Client: The target is an Smr domain-containing protein from Mycoplasmatota, possibly just one domain of it.

Target sequence: MRFKIDLHGYNVEQALSKLILGLFQAKEQDYDYLEIITGKGTGAMQVTVEQFLEDENLEYYIEREGCYIVNLSYYGDSDYID

Starting antibody Fv, numbered sequentially along each chain: VH: DVQLQESGPSLVKPSQTLSLTCSVTGDPGRNNQWSWIRKFPGNRLEYMGYVDDDGNTYYNPSLKSRISITRDTSKNQYYLDLNSVTTEDTATYYCANLARDYWGQGTLVTVSA VL: DIVLTQSPATLSVTPGNSVSLSCRASQSASYFLHWYQQKSHESPRLLIKYVSHSESGIPSRFSGSGSGTDFTLSINSVETEDFGMYFCQQAYVKPKTFGGGTKLEIK

A model of the two together, with the target as the first chain:
Amino acid sequence: MRFKIDLHGYNVEQALSKLILGLFQAKEQDYDYLEIITGKGTGAMQVTVEQFLEDENLEYYIEREGCYIVNLSYYGDSDYID
Amino acid sequence: DVQLQESGPSLVKPSQTLSLTCSVTGDPGRNNQWSWIRKFPGNRLEYMGYVDDDGNTYYNPSLKSRISITRDTSKNQYYLDLNSVTTEDTATYYCANLARDYWGQGTLVTVSA
Amino acid sequence: DIVLTQSPATLSVTPGNSVSLSCRASQSASYFLHWYQQKSHESPRLLIKYVSHSESGIPSRFSGSGSGTDFTLSINSVETEDFGMYFCQQAYVKPKTFGGGTKLEIK
């Protein structure tokens, strides 16, 4: 089950705000995956997303250009209890 | 609750190796980086490096090849070795997980003859 | 390395007044700039991530702004519990680096 964050049309500052909020909401709602959509030909946004994911120590793969799938399936205490 | 605690000698002689242990209790989950940061007299902080849950390491180039960070996953312990210390290595040493804002309480290590 | 220069080095304030702490980067850190508080005999505590995003449990009187090379931490109506050291930290370029700190003290 994927929590979707669509970054089309946002600048870097707005995108980081959506990423931070979306990550928090996805963890609170116990999602296994985060889906981040930047769109094609958005190099600055793609760099921003990759830097964010690295700084948060999140495992991800690129499903297609402009689409990042982040694995949240085990992250902290709540997953262990379930 | 995750807790970090540094342990090791408080006094090390110049030219020796400074060796510290970070002990982690509680369940931190996956995808962790276990970092060492030191705070010099005068409040300057320096990021030293990490070892992650996959065993990958990163070392600050300012420490060149003097630094080694290793782990024992069976004990949930992470180790800092800093070779060939001088009085300039006197600092409070912290282990930390920056992405999760976990910090040990810090341990003061004095390098003195 | 990105050098972070914090000013002033010491800031004396009467509780109830507001202050701003400056952090200037030697090259762009984009929005990958974080703020930490460290009180005497304590470990650092993360206050603000990514310039302006408060960590859970941080009082609303703390706020951050800026981008690129110029960043500010603002504290509205300083309380006695706020006195201590404040550090900025960038995570844009390795190695991660910290500013030299600003000491916030009672006037």

Consultant: Every structure and outcome here comes from prediction, and none has been measured.

Client: What happens in the first step, with heavy Asp27Tyr and heavy Arg100Trp?

Consultant: The pair ranks far lower than the parent, our starting design. In the parent, heavy Asp27 hydrogen-bonds to target Tyr74 and heavy Arg100 rests against target Tyr75. The variant has no reliable docking. Two bulky rings may crowd this patch, but neither can be blamed individually.

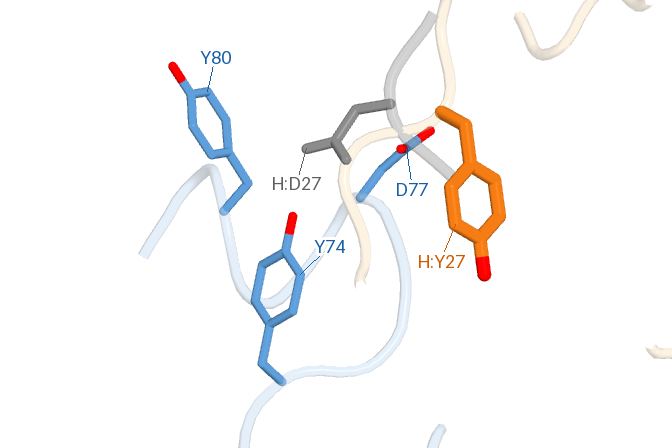
Heavy Asp27Tyr near target Tyr74, Asp77 and Tyr80, with the old side chain gray, the new one orange and target residues blue. Each close-up shows one of several predicted models, with close polar atoms joined by dashes; some don't hold up in repeat predictions, and the text doesn't count them.

Client: What about light Tyr50Arg?

Consultant: It is predicted to impair binding severely. Light Tyr50, in CDR-L2, lies against target Ile20, Phe52 and Glu56 and hydrogen-bonds to Asp55 and Glu56. Arginine might seem suited to those acids, yet no convincing complex forms. The site probably needs the ring to cover its hydrophobic side.

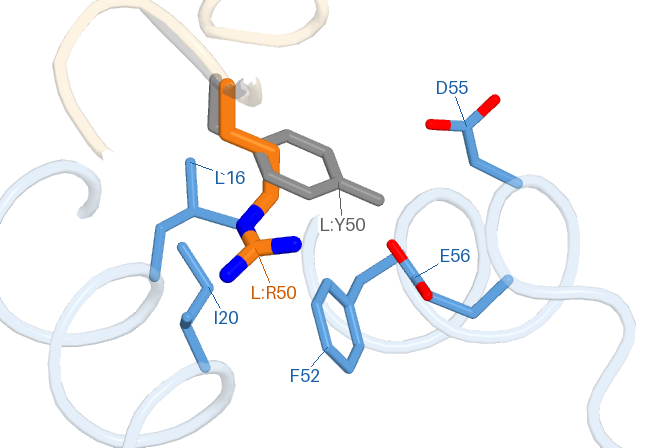
Light Tyr50Arg amid target Leu16, Ile20, Phe52, Asp55 and Glu56.

Client: And heavy Asp101Gly with light Ala91Ser?

Consultant: Together they underperform in silico. Heavy position 101 has no stable target contact either way. Light Ala91 grazes target Asp55, whereas the serine hydrogen-bonds to target Glu28 in a different binding arrangement. Glycine might loosen CDR-H3, but this step cannot separate the two mutations.

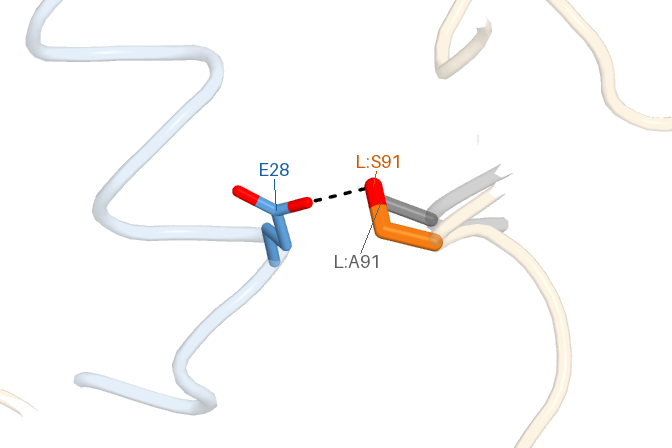
Light Ala91Ser beside target Glu28.

Client: How do heavy Pro28Leu and light Ser30Asp fare?

Consultant: They are computed to be strongly unfavorable. Heavy Pro28 has no lasting hold on the target, and light Ser30 only brushes target Val12. The variant cannot be placed with confidence. A charge beside that valine could be costly, though such sparse contacts explain little.

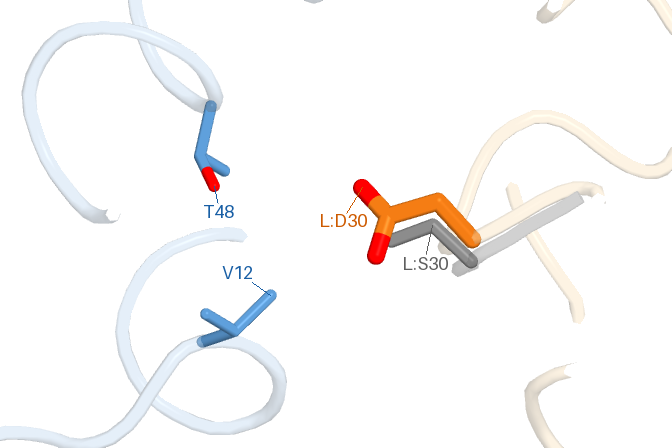
Light Ser30Asp near target Val12 and Thr48.

Client: What does light His53Tyr do?

Consultant: It ranks about level with the parent and is not kept. Light His53 hydrogen-bonds to target Ser17 and leans on Ser17 and Ile20. Tyrosine meets target Ile20 and Leu21 instead, with the antibody docked differently. Hydrophobic contact may make up for the missing hydrogen bond.

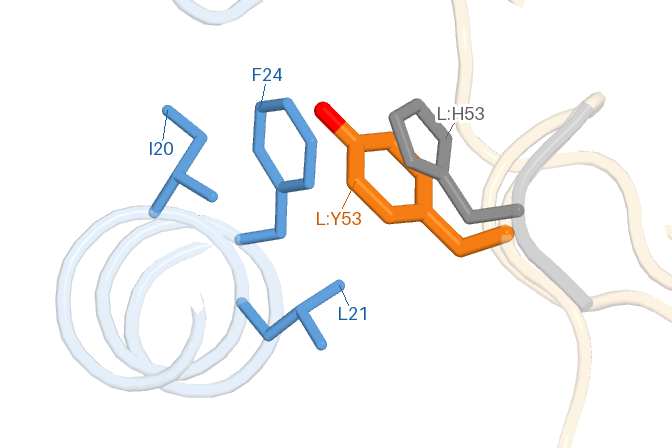
Light His53Tyr with target Ile20, Leu21 and Phe24.

Client: What about light Tyr31Asp plus light Lys96Asp?

Consultant: That variant ranks much lower. Light Tyr31, in CDR-L1, covers target Val12, Glu13 and Leu16, while light Lys96 sits at the edge of target Asp55. No dependable complex remains. Both new aspartates would face target acids, so repulsion and the lost ring are plausible causes.

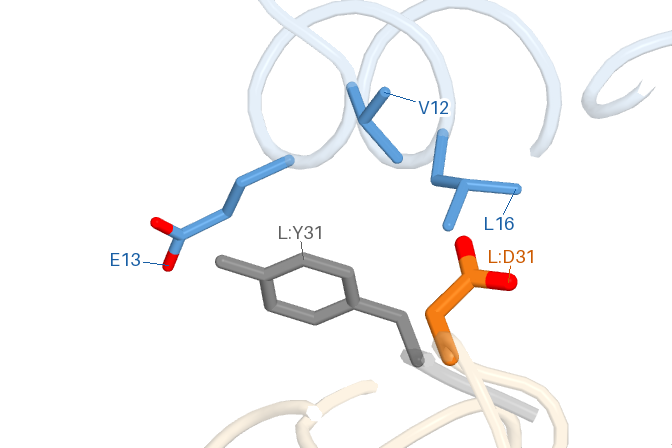
Light Tyr31Asp beside target Val12, Glu13 and Leu16.

Client: And heavy Gly29Thr with light Phe32Asn?

Consultant: These badly underperform in silico, leaving the docking uncertain. Heavy Gly29 skims target Tyr74 and Gly76, and light Phe32 presses against target Gln51 and Phe52. A small polar amide probably cannot replace that aromatic surface, although the threonine may also contribute.

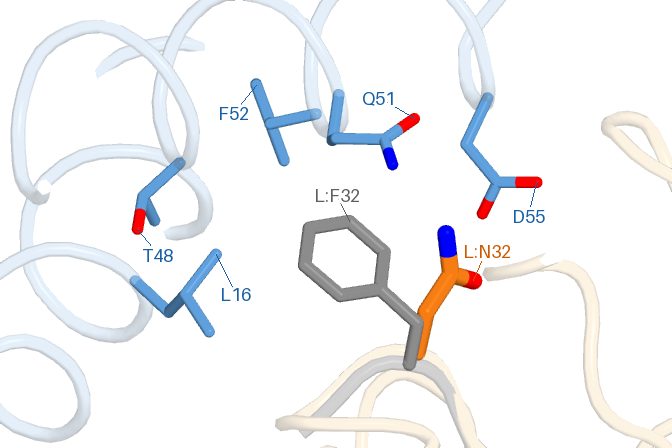
Light Phe32Asn among target Leu16, Thr48, Gln51, Phe52 and Asp55.

Client: What comes of heavy Arg30Gly?

Consultant: Predicted binding is essentially unchanged, and the parent stays. Heavy Arg30 makes only glancing contact with target Tyr74, and glycine makes no consistent contact. The docking differs, but this arginine appears to contribute little to the starting design.

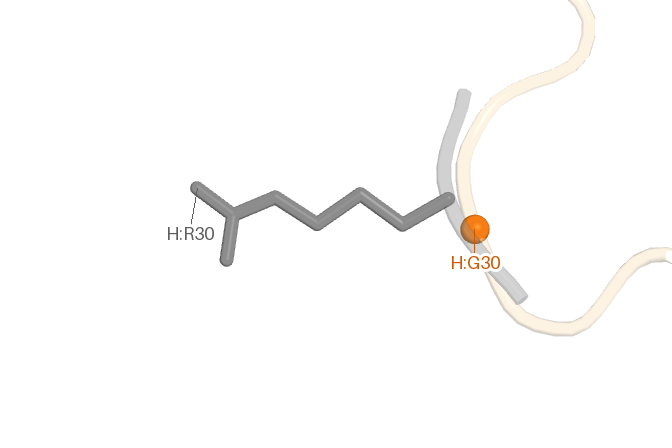
Heavy Arg30Gly, with no target residue close enough to draw.

Client: How about heavy Pro28Leu with heavy Gln33Arg?

Consultant: This pair outperforms the parent in silico by a wide margin and becomes the new parent. Heavy Gln33, in CDR-H1, simply rests on target Asn57. Arginine keeps that contact, adds a hydrogen bond to it and forms a salt bridge with target Glu54. Light Lys96 also gains a salt bridge to target Asp55.

A long, positive side chain suits this acidic stretch, so arginine is the likelier contributor. Heavy Leu28, like the proline, has no steady target contact, but it could reshape the loop, so the credit belongs to the pair.

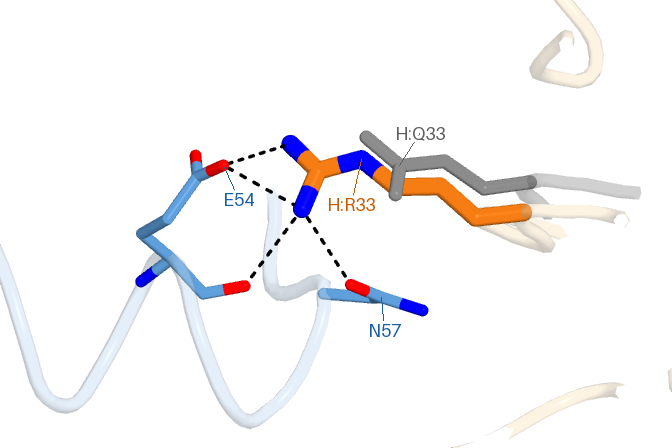
Heavy Gln33Arg with target Glu54 and Asn57.

Client: On that parent, what does heavy Gly29Val do?

Consultant: It is computed to be unfavorable. Heavy Gly29 lightly touches target Tyr74, Asp77 and Ser78, while valine holds none of them. The antibody shifts, losing the hydrogen bond from heavy Arg33 to target Asn57, and the packing of light Tyr50 on target Asp55 and light Tyr92 on target Gln51. The loop may need glycine's small size or backbone freedom.

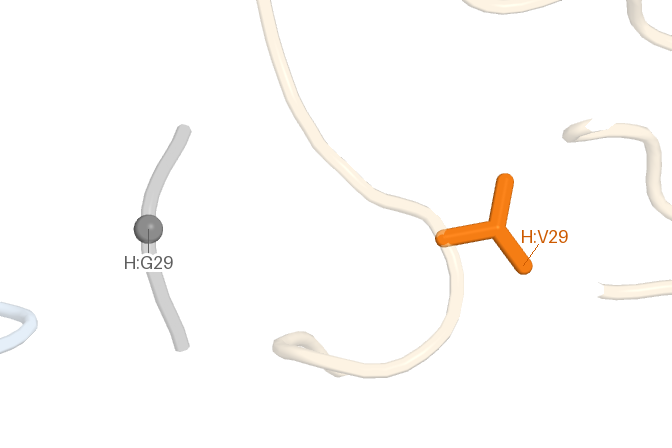
Heavy Gly29Val, with no target residue within drawing range.

Client: And heavy Arg33Lys?

Consultant: The two rank about equally, so arginine stays. Lysine preserves the salt bridge to target Glu54 and the Asn57 contacts, and adds a hydrogen bond to the Glu54 backbone. Heavy Asn31 gains contact with target Glu59, but light Lys94 loses its salt bridge to target Glu54, and light Tyr50 and Tyr92 lose some packing. Either long, positive side chain seems to serve.

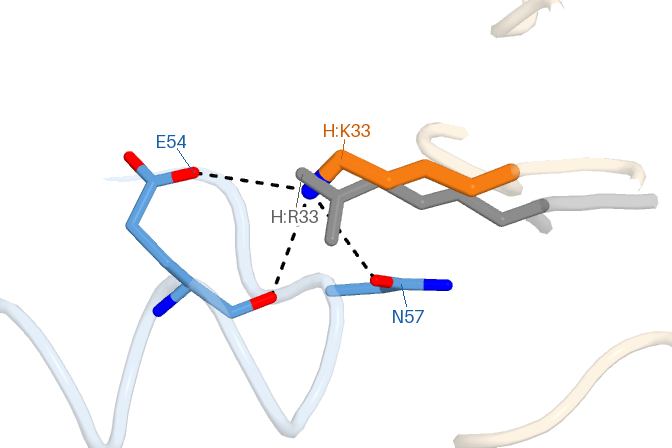
Heavy Arg33Lys with target Glu54 and Asn57.

Client: What about heavy Tyr50Leu together with light Ser30Asp?

Consultant: They are predicted to impair binding sharply, and no trustworthy complex emerges. In the parent, heavy Tyr50 just reaches target Glu54, and light Ser30 just reaches target Val12. Light Ser30Asp has now appeared in two heavy losses, which makes it suspect, but it is never tested alone.

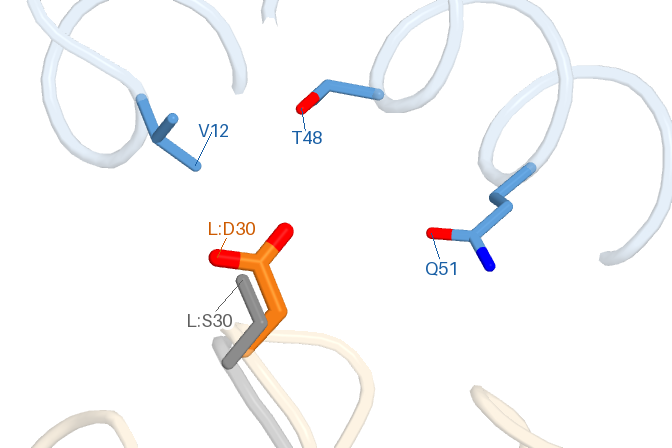
Light Ser30Asp near target Val12, Thr48 and Gln51.

Client: How do heavy Gly29Glu and light Phe32Ala compare?

Consultant: They rank far below the parent, without a credible docking. Light Phe32 sits against target Thr48, Gln51 and Phe52, and alanine would probably leave a gap there. Glutamate replaces the heavy-chain glycine with a bulkier, negative residue near target Asp77. Either could be damaging.

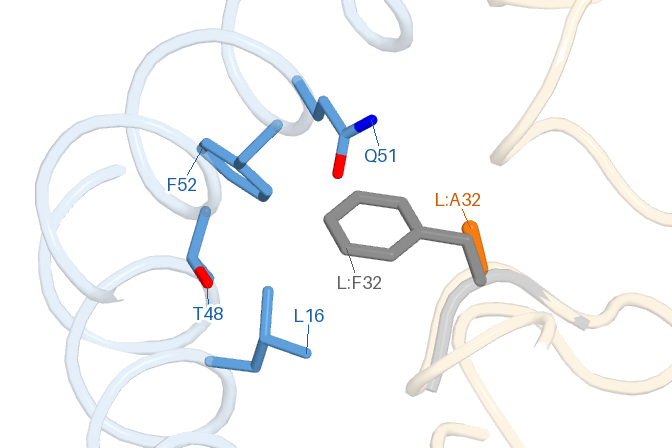
Light Phe32Ala amid target Leu16, Thr48, Gln51 and Phe52.

Client: And light Tyr31Arg with light Tyr50Asp?

Consultant: The combination is computed to be highly unfavorable. Light Tyr31 covers target Val12, Glu13 and Leu16, and light Tyr50 spans target Ile20, Phe52, Asp55 and Glu56. The variant docks differently, with light Arg31 forming a salt bridge and a backbone hydrogen bond to target Glu56, and light Asp50 touching target Leu23. One new salt bridge apparently cannot repay the loss of two rings.

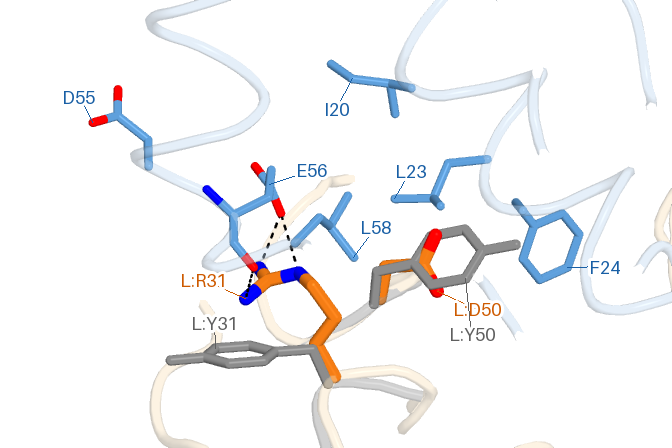
Light Tyr50Asp and Tyr31Arg with target Ile20, Leu23, Phe24, Asp55, Glu56 and Leu58.

Client: What happens with heavy Asp27Glu and light Lys94Leu?

Consultant: They underperform the parent in silico. Heavy Asp27 hydrogen-bonds to target Tyr74, and light Lys94 forms a salt bridge with target Glu54. Neither replacement keeps a stable contact. Glutamate may be too long for that bond, and leucine has no charge to offer, but their shares of the loss are unknown.

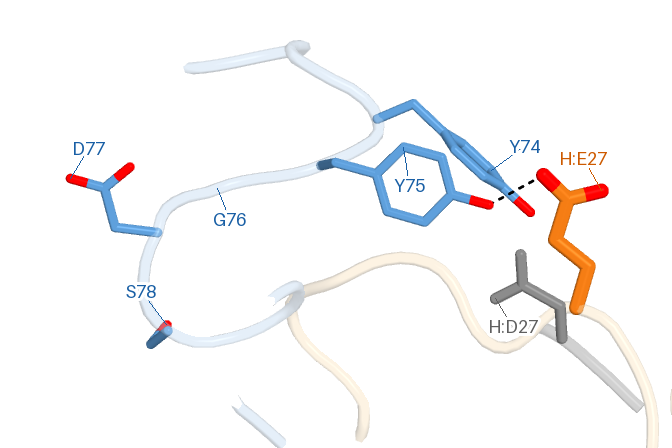
Heavy Asp27Glu near target Tyr74, Tyr75, Gly76, Asp77 and Ser78.

Client: What about light Ala91Ser alone?

Consultant: It is predicted to improve binding and is carried forward. Where alanine only grazes target Asp55, this CDR-L3 serine hydrogen-bonds to it and adds a backbone hydrogen bond to target Gln51. In exchange, light Tyr50 loses its bond to Asp55, and light Tyr92 its contacts with Gln51. A small hydroxyl seems well placed for that acid. The earlier loss with this serine may therefore reflect heavy Asp101Gly or the different parent.

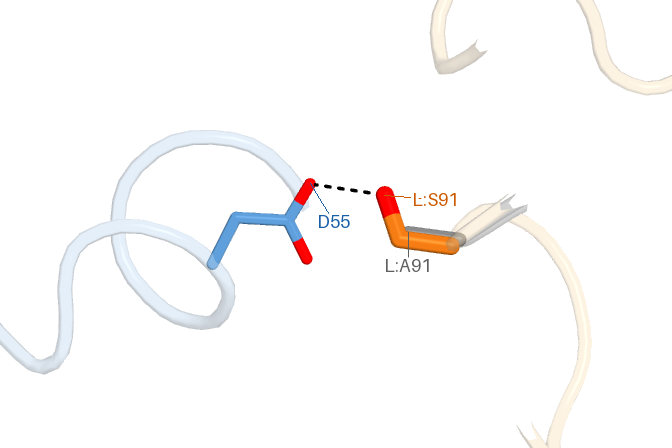
Light Ala91Ser beside target Asp55.

Client: Which design is best overall, and what does this target want?

Consultant: That last one, carrying heavy Pro28Leu, heavy Gln33Arg and light Ala91Ser. It ranks far higher than the start, with a confidently modelled interface.

Final sequence: VH: DVQLQESGPSLVKPSQTLSLTCSVTGDLGRNNRWSWIRKFPGNRLEYMGYVDDDGNTYYNPSLKSRISITRDTSKNQYYLDLNSVTTEDTATYYCANLARDYWGQGTLVTVSA VL: DIVLTQSPATLSVTPGNSVSLSCRASQSASYFLHWYQQKSHESPRLLIKYVSHSESGIPSRFSGSGSGTDFTLSINSVETEDFGMYFCQQSYVKPKTFGGGTKLEIK

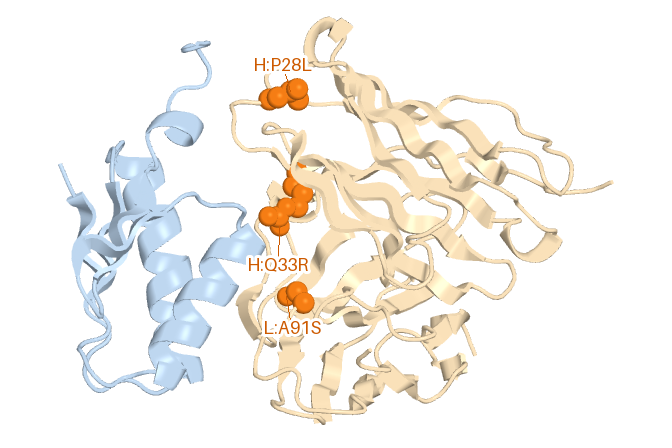
The whole final complex, with the target pale blue, the binder pale orange and side chains that differ from the start as orange spheres.

Consultant: The predictions favor aromatic rings over the target's hydrophobic helical surface. Light Tyr31 covers target Val12, Glu13 and Leu16, light Phe32 meets Leu16, Thr48, Gln51 and Phe52, and light Tyr50 lies on Ile20 and Phe52 while hydrogen-bonding to Glu56. Light position 53, by target Ser17 and Ile20, tolerates histidine or tyrosine.

Along the acidic stretch, they favor positive charges and hydrogen-bond donors: arginine or lysine at heavy 33 for target Glu54 and Asn57, light Lys94 for Glu54, light Lys49 for Glu56, and light Ser91 for Asp55.

They argue against replacing glycine at heavy 29, swapping the rings at light 31, 32 and 50 for small or charged residues, and adding acids near Val12 or the target's own acids. Much of that evidence comes from paired mutations, and the clearest individual warnings are light Tyr50Arg and heavy Gly29Val.